Q: The target is a virion structural protein from Aurunvirus, with this sequence: MANTFRAFTKSSVGTSVATAYQVELGGASTKTAIVIGIALSNIHSSPINVDVQIDRPAVGTTAAPSDDVYLAKNIPIPSGSTLEIMAGQKLILEYNASATAGDKIVVTSDTASSLDVIVNALEITS

The starting binder is an antibody Fv, numbered sequentially along each chain: VH: QVQLVQSGAEVKKPGSSVKVSCKASGYTFTYYSINWVRQAPGQGLEWMGEIIPRFGLTYYNEKFKAKATITADKSTSTAYMELSSLRSEDTAVYYCARASAELGDGFDYWGQGTTVTVSS VL: DIQMTQSPSSLSASVGDRVTITCRASQDIRRYLNWYQQKPGKAPKLLIYYASSLQSGVPSRFSGSGSGTDFTFTISSLQPEDIATYFCQQSLTNSATFGGGTKVEIK

Modelled complex:
């Protein structure tokens, strides 16, 4: 079992969905991530509204991609401000061997090139 | 498969209006903005406007702000562009295209185009 | 709005020639510059995004470079199927402005 604390960044997120973090397979072992922080920084000169979602891979037959699982939906962030959304909670994300894909944190802003994202996670391979 | 399928060609008289549809399939409609691009005969590409279905926001090229109305219906995954008070210079091919954040906000999929012909 | 100036407006070259097209932005757009190919009667096709990244399925003879205001698109060895009009586009802002296009023909 290996435990690695890492920060993942995504810059200049705009009006199409961007992946801020995705769990990858850890060598020959299934990887789990414990997300302990998601910081959202408005780098634009105006207030922005932001979505943060969990996108889990489909397995087997057609499960439509779910955009209904929100960590934050349409949250306002003032210009030049940073918002932390985990509030002391832990979010568990996993690699799904059947889908050969890991869970994602995806982010979107209502404004082009307006959002920087930092995801802090403990990654566990067993 | 990602597809953007547009409504068919239109022949219109001056002064009338036309509404072009762009039906998206094969992806989550609210993950991507839809952009409208005009190409007059023998001319280059002109960006007309963008709709962001997730937030219900629309941005227009100032040149087309009084001409075009861009909307979307999330329940049918369809974007629309209505052109009003048509004139002969509105004769063009009109494309819809989606923008992808993973591709530098490049337009990775385009509709087949809708030819609008304005003639008396 | 950001103005995009593309040159030349047309060119003719032989099969195997190196072709270079330039695009200049009226202000700093960092690397938010994309290149498209449009064949007659067809919708444009994204070739290069974020100044230099090659879209999946695009032949390696196509390349892009530049940042800030000055950008270059290159076909290292022109092929007959490369007859098309090429457009640059800035994607930094919500107003996705295109260059005027470059028509490429084979001699």
């Amino acid at each position: 079992m290996a435990n690695t604390f890492r920060a993942f960044t995504k810059s200049s997120v705009g009006t199409s969905v961007a992946t801020a973090y995705q769990v990858e397979l850890g060598g020959a072992s299934t990887k789990t991530a414990i997300v302990i922080g998601i910081a959202l920084s408005n780098i634009h000169s105006s207030p922005i509204n932001v979505d943060v979602q969990i996108d889990r891979p489909a397995v087997g037959t057609t499960a439509a991609p779910s955009d209904d699982v929100y960590l934050a939906k349409n949250i306002p962030i003032p210009s030049g401000s940073t918002l932390e959304i985990m509030a002391g909670q832990k979010l568990i994300l996993e690699y799904n061997a059947s889908a050969t894909a890991g869970d994602k944190i995806v982010v979107t802003s209502d404004t082009a090139s307006s959002l920087d994202v930092i995801v802090n996670a403990l990654e566990i391979t067993s | 498969q990602v597809q953007l399928v547009q409504s068919g060609a239109e022949v219109k008289k001056p002064g009338s209006s036309v509404k072009v549809s762009c039906k998206a399939s094969g992806y989550t409609f609210t993950y991507y903005s839809i952009n409208w691009v005009r190409q007059a005969p023998g001319q280059g590409l002109e960006w007309m406007g963008e709709i962001i279905p997730r937030f219900g926001l629309t941005y227009y090229n100032e040149k087309f702000k009084a001409k075009a109305t861009i909307t979307a219906d999330k329940s049918t995954s369809t974007a629309y562009m209505e052109l009003s008070s048509l004139r002969s210079e509105d004769t063009a091919v009109y494309y819809c295209a989606r923008a992808s954040a993973e591709l530098g906000d490049g337009f990775d999929y385009w509709g087949q185009g809708t030819t609008v012909t304005v003639s008396s | 709005d950001i103005q995009m100036t593309q040159s030349p407006s047309s060119l003719s070259a032989s099969v195997g020639d190196r072709v270079t097209i330039t695009c200049r932005a009226s202000q700093d757009i960092r690397r938010y510059l994309n290149w498209y190919q449009q064949k007659p009667g067809k919708a444009p096709k994204l070739l290069i995004y974020y100044a230099s990244s090659l879209q999946s399925g695009v032949p390696s003879r196509f390349s892009g470079s530049g940042s800030g205001t000055d950008f270059t698109f290159t076909i290292s060895s022109l092929q007959p199927e490369d007859i098309a009009t090429y457009f640059c586009q800035q994607s930094l802002t919500n107003s996705a402005t295109f260059g005027g296009g470059t028509k490429v023909e084979i001699k």

Where do they meet?

A: The site spans target strands and loops, mainly K10 to T19, N49 to D55 and T108 to S113, and is rich in serine, threonine and aspartate. The heavy-chain CDRs make most of the contacts, while the light chain reaches target S12 and S113. Every structure and outcome here is computed, and none is measured.

Q: What does heavy-chain S100A do in the first round?

A: Predicted affinity decreases. This CDR-H3 serine only grazes target S16, and the alanine variant cannot be placed reliably, so the contacts do not explain the loss.

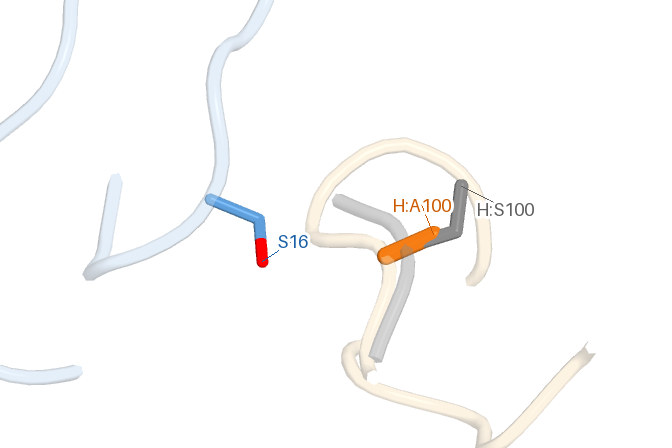
Heavy-chain S100A is overlaid on the parent pose, with the old side chain gray, the new one orange and target S16 blue. The close-ups each come from a single predicted structure, whose polar contacts are dashed; only those that persist from model to model count as bonds in the text.

Q: What about heavy-chain E50Q?

A: Predicted affinity holds about level, and the parent sequence stays. The CDR-H2 glutamate hydrogen-bonds to target T15, which the neutral glutamine hardly reaches. That suggests the bond contributes little.

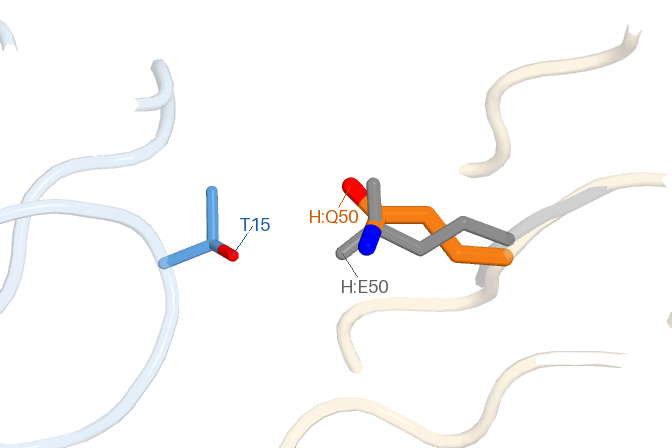
Heavy-chain E50Q is shown beside target T15.

Q: And light-chain Y32F?

A: It comes out ahead in the prediction and becomes the parent sequence. Both rings rest against target S12 from CDR-L1, so the contacts show no clear cause. Removing the hydroxyl may spare a polar group the cost of partial burial.

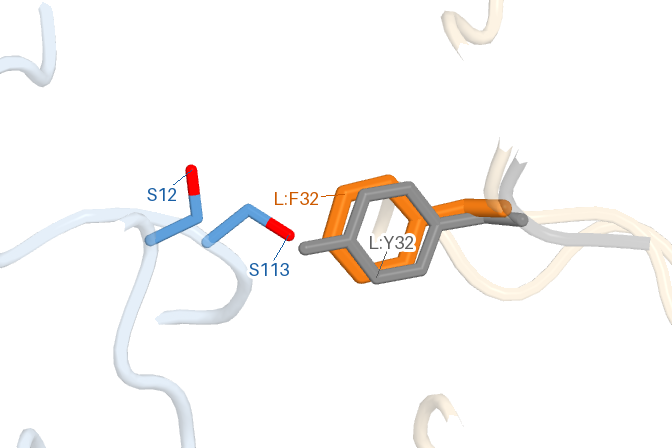
Light-chain Y32F appears with target S12 and S113.

Q: How does heavy-chain Y31H + F55V fare?

A: Predicted affinity falls sharply, and no reliable binding arrangement emerges. In the parent sequence, heavy-chain Y31 lies against target V17 and hydrogen-bonds to target D55, while heavy-chain F55 covers target N49 to D51 and T108 to D110. Smaller side chains probably cover these surfaces less well, but the two effects cannot be separated.

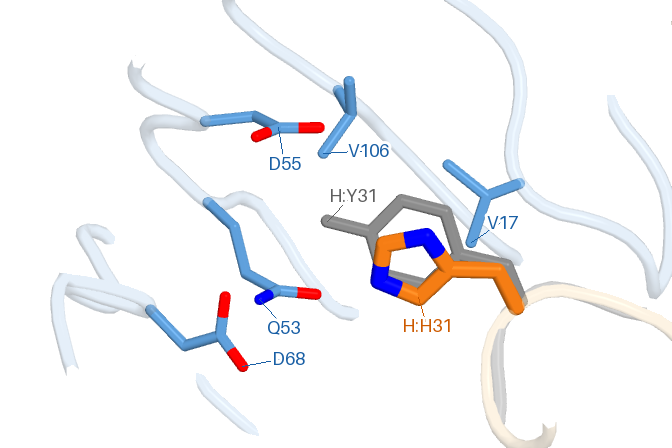
Heavy-chain Y31H is overlaid on the parent pose near target V17, D55 and D68.

Q: What happens with heavy-chain Y31I + I52H + L57Y and light-chain N94S?

A: The variant comes out far behind in the prediction, with its placement uncertain. Besides the tyrosine's contacts, it puts at risk the packing of heavy-chain I52 against target T15, heavy-chain L57 against target D110 and light-chain N94 against target A112. No single mutation can take the blame.

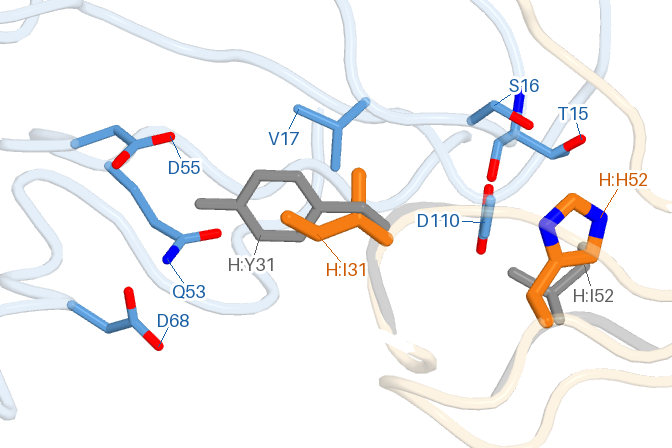
Heavy-chain Y31I + I52H is overlaid on the parent pose near target T15, V17, D55 and D110.

Q: And heavy-chain S100N + light-chain F32Y?

A: Predicted affinity falls. Asparagine brushes target S16 just as serine does, and tyrosine still meets target S12. Restoring that tyrosine undoes the earlier gain, which could account for the decline without any effect from asparagine.

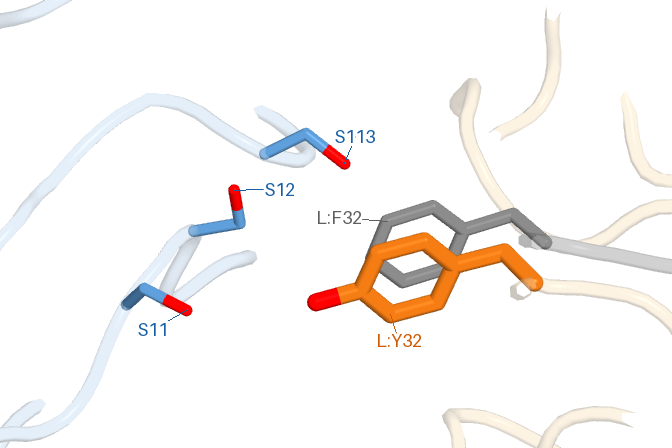
Light-chain F32Y is shown with target S11, S12 and S113.

Q: What comes of light-chain R30N + N94R?

A: There is a large decrease in predicted affinity. In the parent sequence, light-chain R30 hydrogen-bonds to target S12 and light-chain N94 sits against target A112. The variant has no dependable pose, so lost reach at position 30 and crowding at 94 are only possibilities.

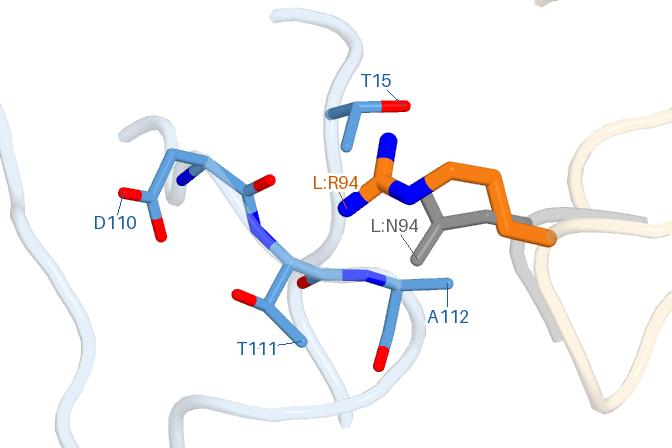
Light-chain N94R is overlaid on the parent pose near target D110, T111 and A112.

Q: How about light-chain F32Y + N94L?

A: Predicted affinity falls steeply, and the variant cannot be positioned with confidence. The parent residues touch target S12 and A112, respectively. Light-chain F32Y alone would simply restore the starting design, a smaller setback, so leucine probably adds to the loss. It may suit this polar target loop less well than asparagine.

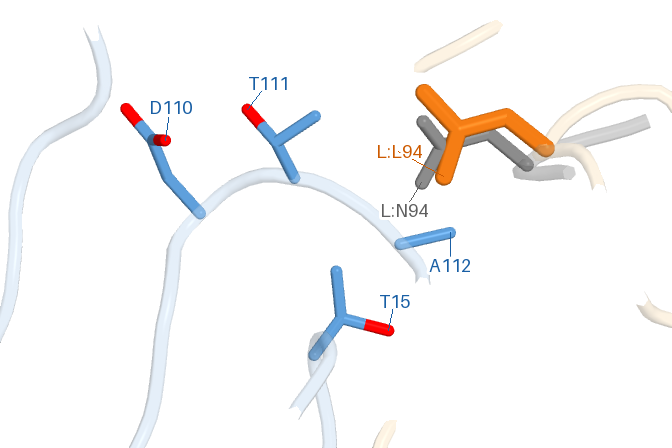
Light-chain N94L is overlaid on the parent pose beside target D110, T111 and A112.

Q: What does heavy-chain L57K + A101G do?

A: Predicted affinity rises greatly, and both mutations enter the parent sequence. Where leucine only lies against target D110, lysine keeps that contact and adds a salt bridge. Glycine gives up alanine's packing with target S16 and A18, perhaps letting CDR-H3 settle differently. Elsewhere, heavy-chain Y32 now meets target S16, heavy-chain I52 meets target D110, and light-chain F32 meets target S113. Charge pairing is a plausible cause, though neither mutation is tested alone.

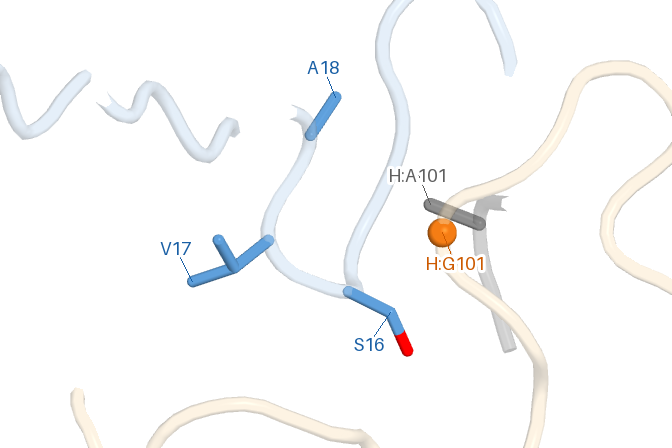
Heavy-chain A101G appears beside target S16, V17 and A18.

Q: And heavy-chain Y59L?

A: It comes out behind in the prediction. This CDR-H2 tyrosine hydrogen-bonds to target T111 and the backbone of target D110. Leucine, shorter and without a hydroxyl, makes no lasting contact, and light-chain N94 loses its packing with target A112. New hydrogen bonds from heavy-chain K57 to target D110 and light-chain S91 to target S113 apparently do not compensate.

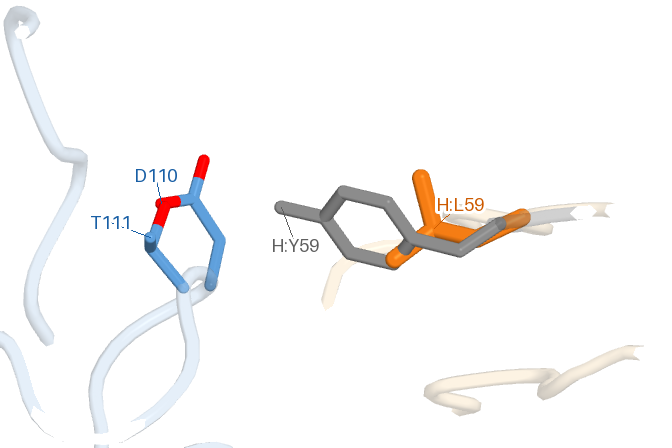
Heavy-chain Y59L is shown with target D110 and T111.

Q: What about heavy-chain S33M?

A: Predicted affinity decreases sharply. The CDR-H1 serine nestles against target T15 and bonds through its backbone to target S16. Methionine is probably too large for so close an approach, although the variant yields no trustworthy pose to show it.

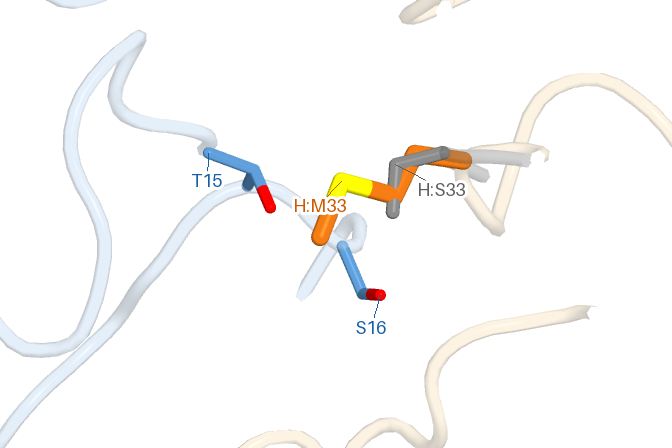
Heavy-chain S33M is overlaid on the parent pose next to target T15 and S16.

Q: How does a round with heavy-chain Y31H + L103I + D105Y and light-chain N94S go?

A: Predicted affinity falls. In the heavy chain, H31 keeps the backbone pairing with target V17 but loses the bond to target D55, and I103 stays as peripheral as leucine. Heavy-chain Y105 replaces glancing contacts with packing and hydrogen bonds to the backbone of target S12 and G14. Light-chain S94 loses asparagine's packing and its bond to the backbone of target A112. The losses seem to outweigh the new contacts, though individual effects are unresolved.

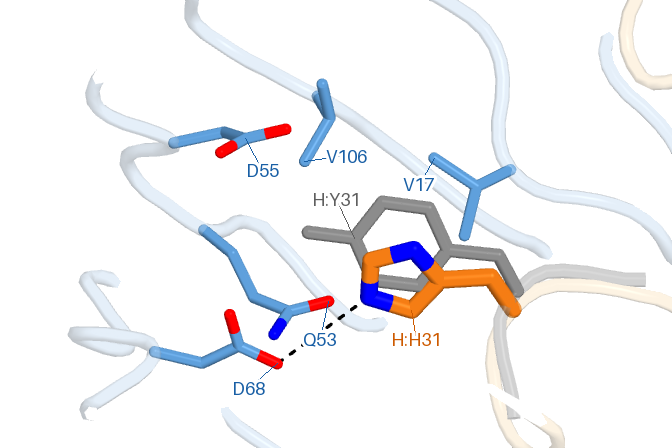
Heavy-chain Y31H appears with target V17, D55 and D68.

Q: And heavy-chain Y59D?

A: Predicted affinity decreases. Like leucine, aspartate loses the tyrosine's bonds to target D110 and T111, and light-chain N94 stops packing against target A112. Heavy-chain K57 also trades its salt bridge with target D110 for a bond to that residue's backbone. Charge repulsion may contribute, but losing the long, hydroxyl-tipped ring would explain both replacements.

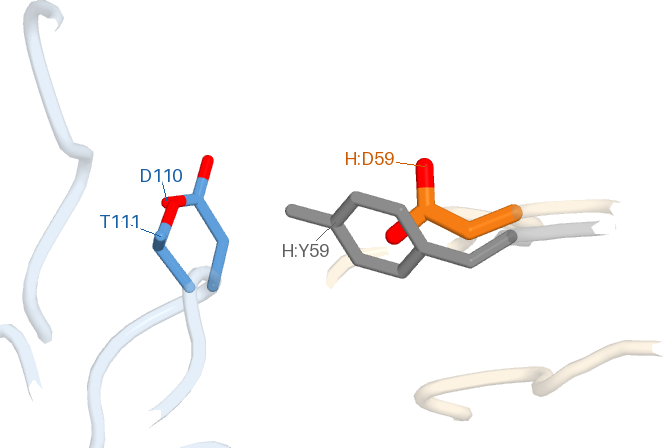
Heavy-chain Y59D is shown beside target D110 and T111.

Q: What happens with heavy-chain A99L + S100A + E102D and light-chain A96S?

A: Predicted affinity increases, and all four are kept. Heavy-chain E102 has no stable partner, whereas the shorter D102 forms a salt bridge with target K10, lies against target A18 and T19, and hydrogen-bonds to that threonine's side chain and backbone. Heavy-chain L99 retains the backbone bond to target S16, heavy-chain A100 still only skims that serine, and light-chain position 96 remains without a stable contact. Heavy-chain Y31 gains a bond to target D68, while light-chain F32 loses its packing with target S113. The aspartate looks the likeliest contributor but is not isolated, and heavy-chain S100A comes along despite its earlier loss alone.

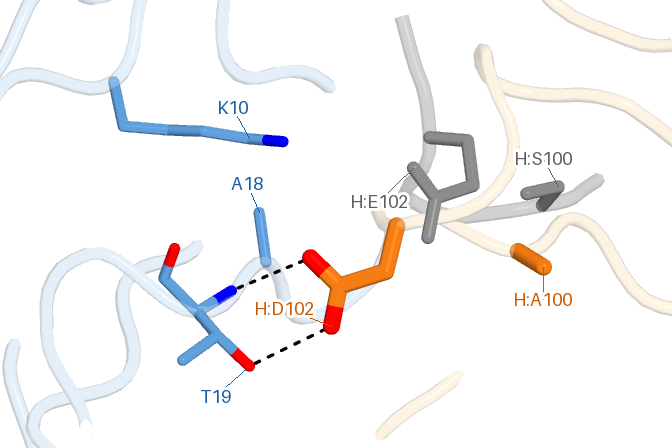
Heavy-chain E102D + S100A is shown with target K10, A18 and T19.

Q: Which design is best overall?

A: The one carrying heavy-chain L57K + A99L + S100A + A101G + E102D and light-chain Y32F + A96S. It comes out far ahead of the start in the prediction, with a confidently modelled interface.

Its sequence is: VH: QVQLVQSGAEVKKPGSSVKVSCKASGYTFTYYSINWVRQAPGQGLEWMGEIIPRFGKTYYNEKFKAKATITADKSTSTAYMELSSLRSEDTAVYYCARLAGDLGDGFDYWGQGTTVTVSS VL: DIQMTQSPSSLSASVGDRVTITCRASQDIRRFLNWYQQKPGKAPKLLIYYASSLQSGVPSRFSGSGSGTDFTFTISSLQPEDIATYFCQQSLTNSSTFGGGTKVEIK

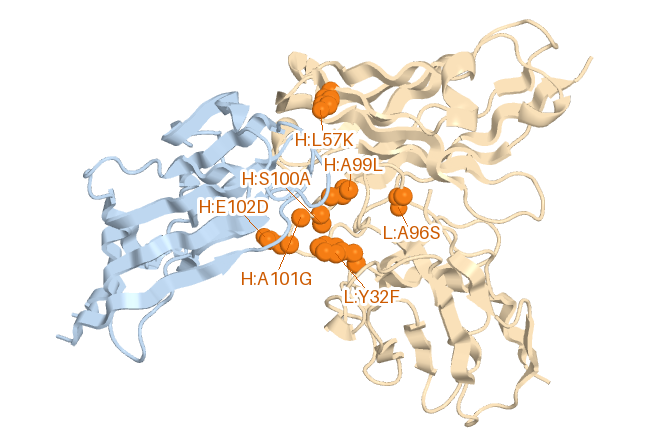
The whole final complex shows the target in pale blue and the binder in pale orange, with side chains that differ from the start as orange spheres.

Q: What does this target want from a binder?

A: The predictions favor a close fit along target T15 to V17, with backbone hydrogen bonds from heavy-chain positions 31, 33 and 99 and a small side chain at 33. They favor keeping the heavy-chain aromatics: F55 for broad packing, and Y31 and Y59 for hydrogen bonds at long reach. The best design also pairs charges, setting heavy-chain R54, K57 and D102 against target D51, D110 and K10, respectively, though none is tested alone. On the light chain, the predictions favor F32 beside target S12 and N94 beside target A112.

They disfavor methionine at heavy-chain 33, leucine or aspartate at heavy-chain 59, and every tested combination that replaces heavy-chain Y31 or F55, or light-chain R30 or N94.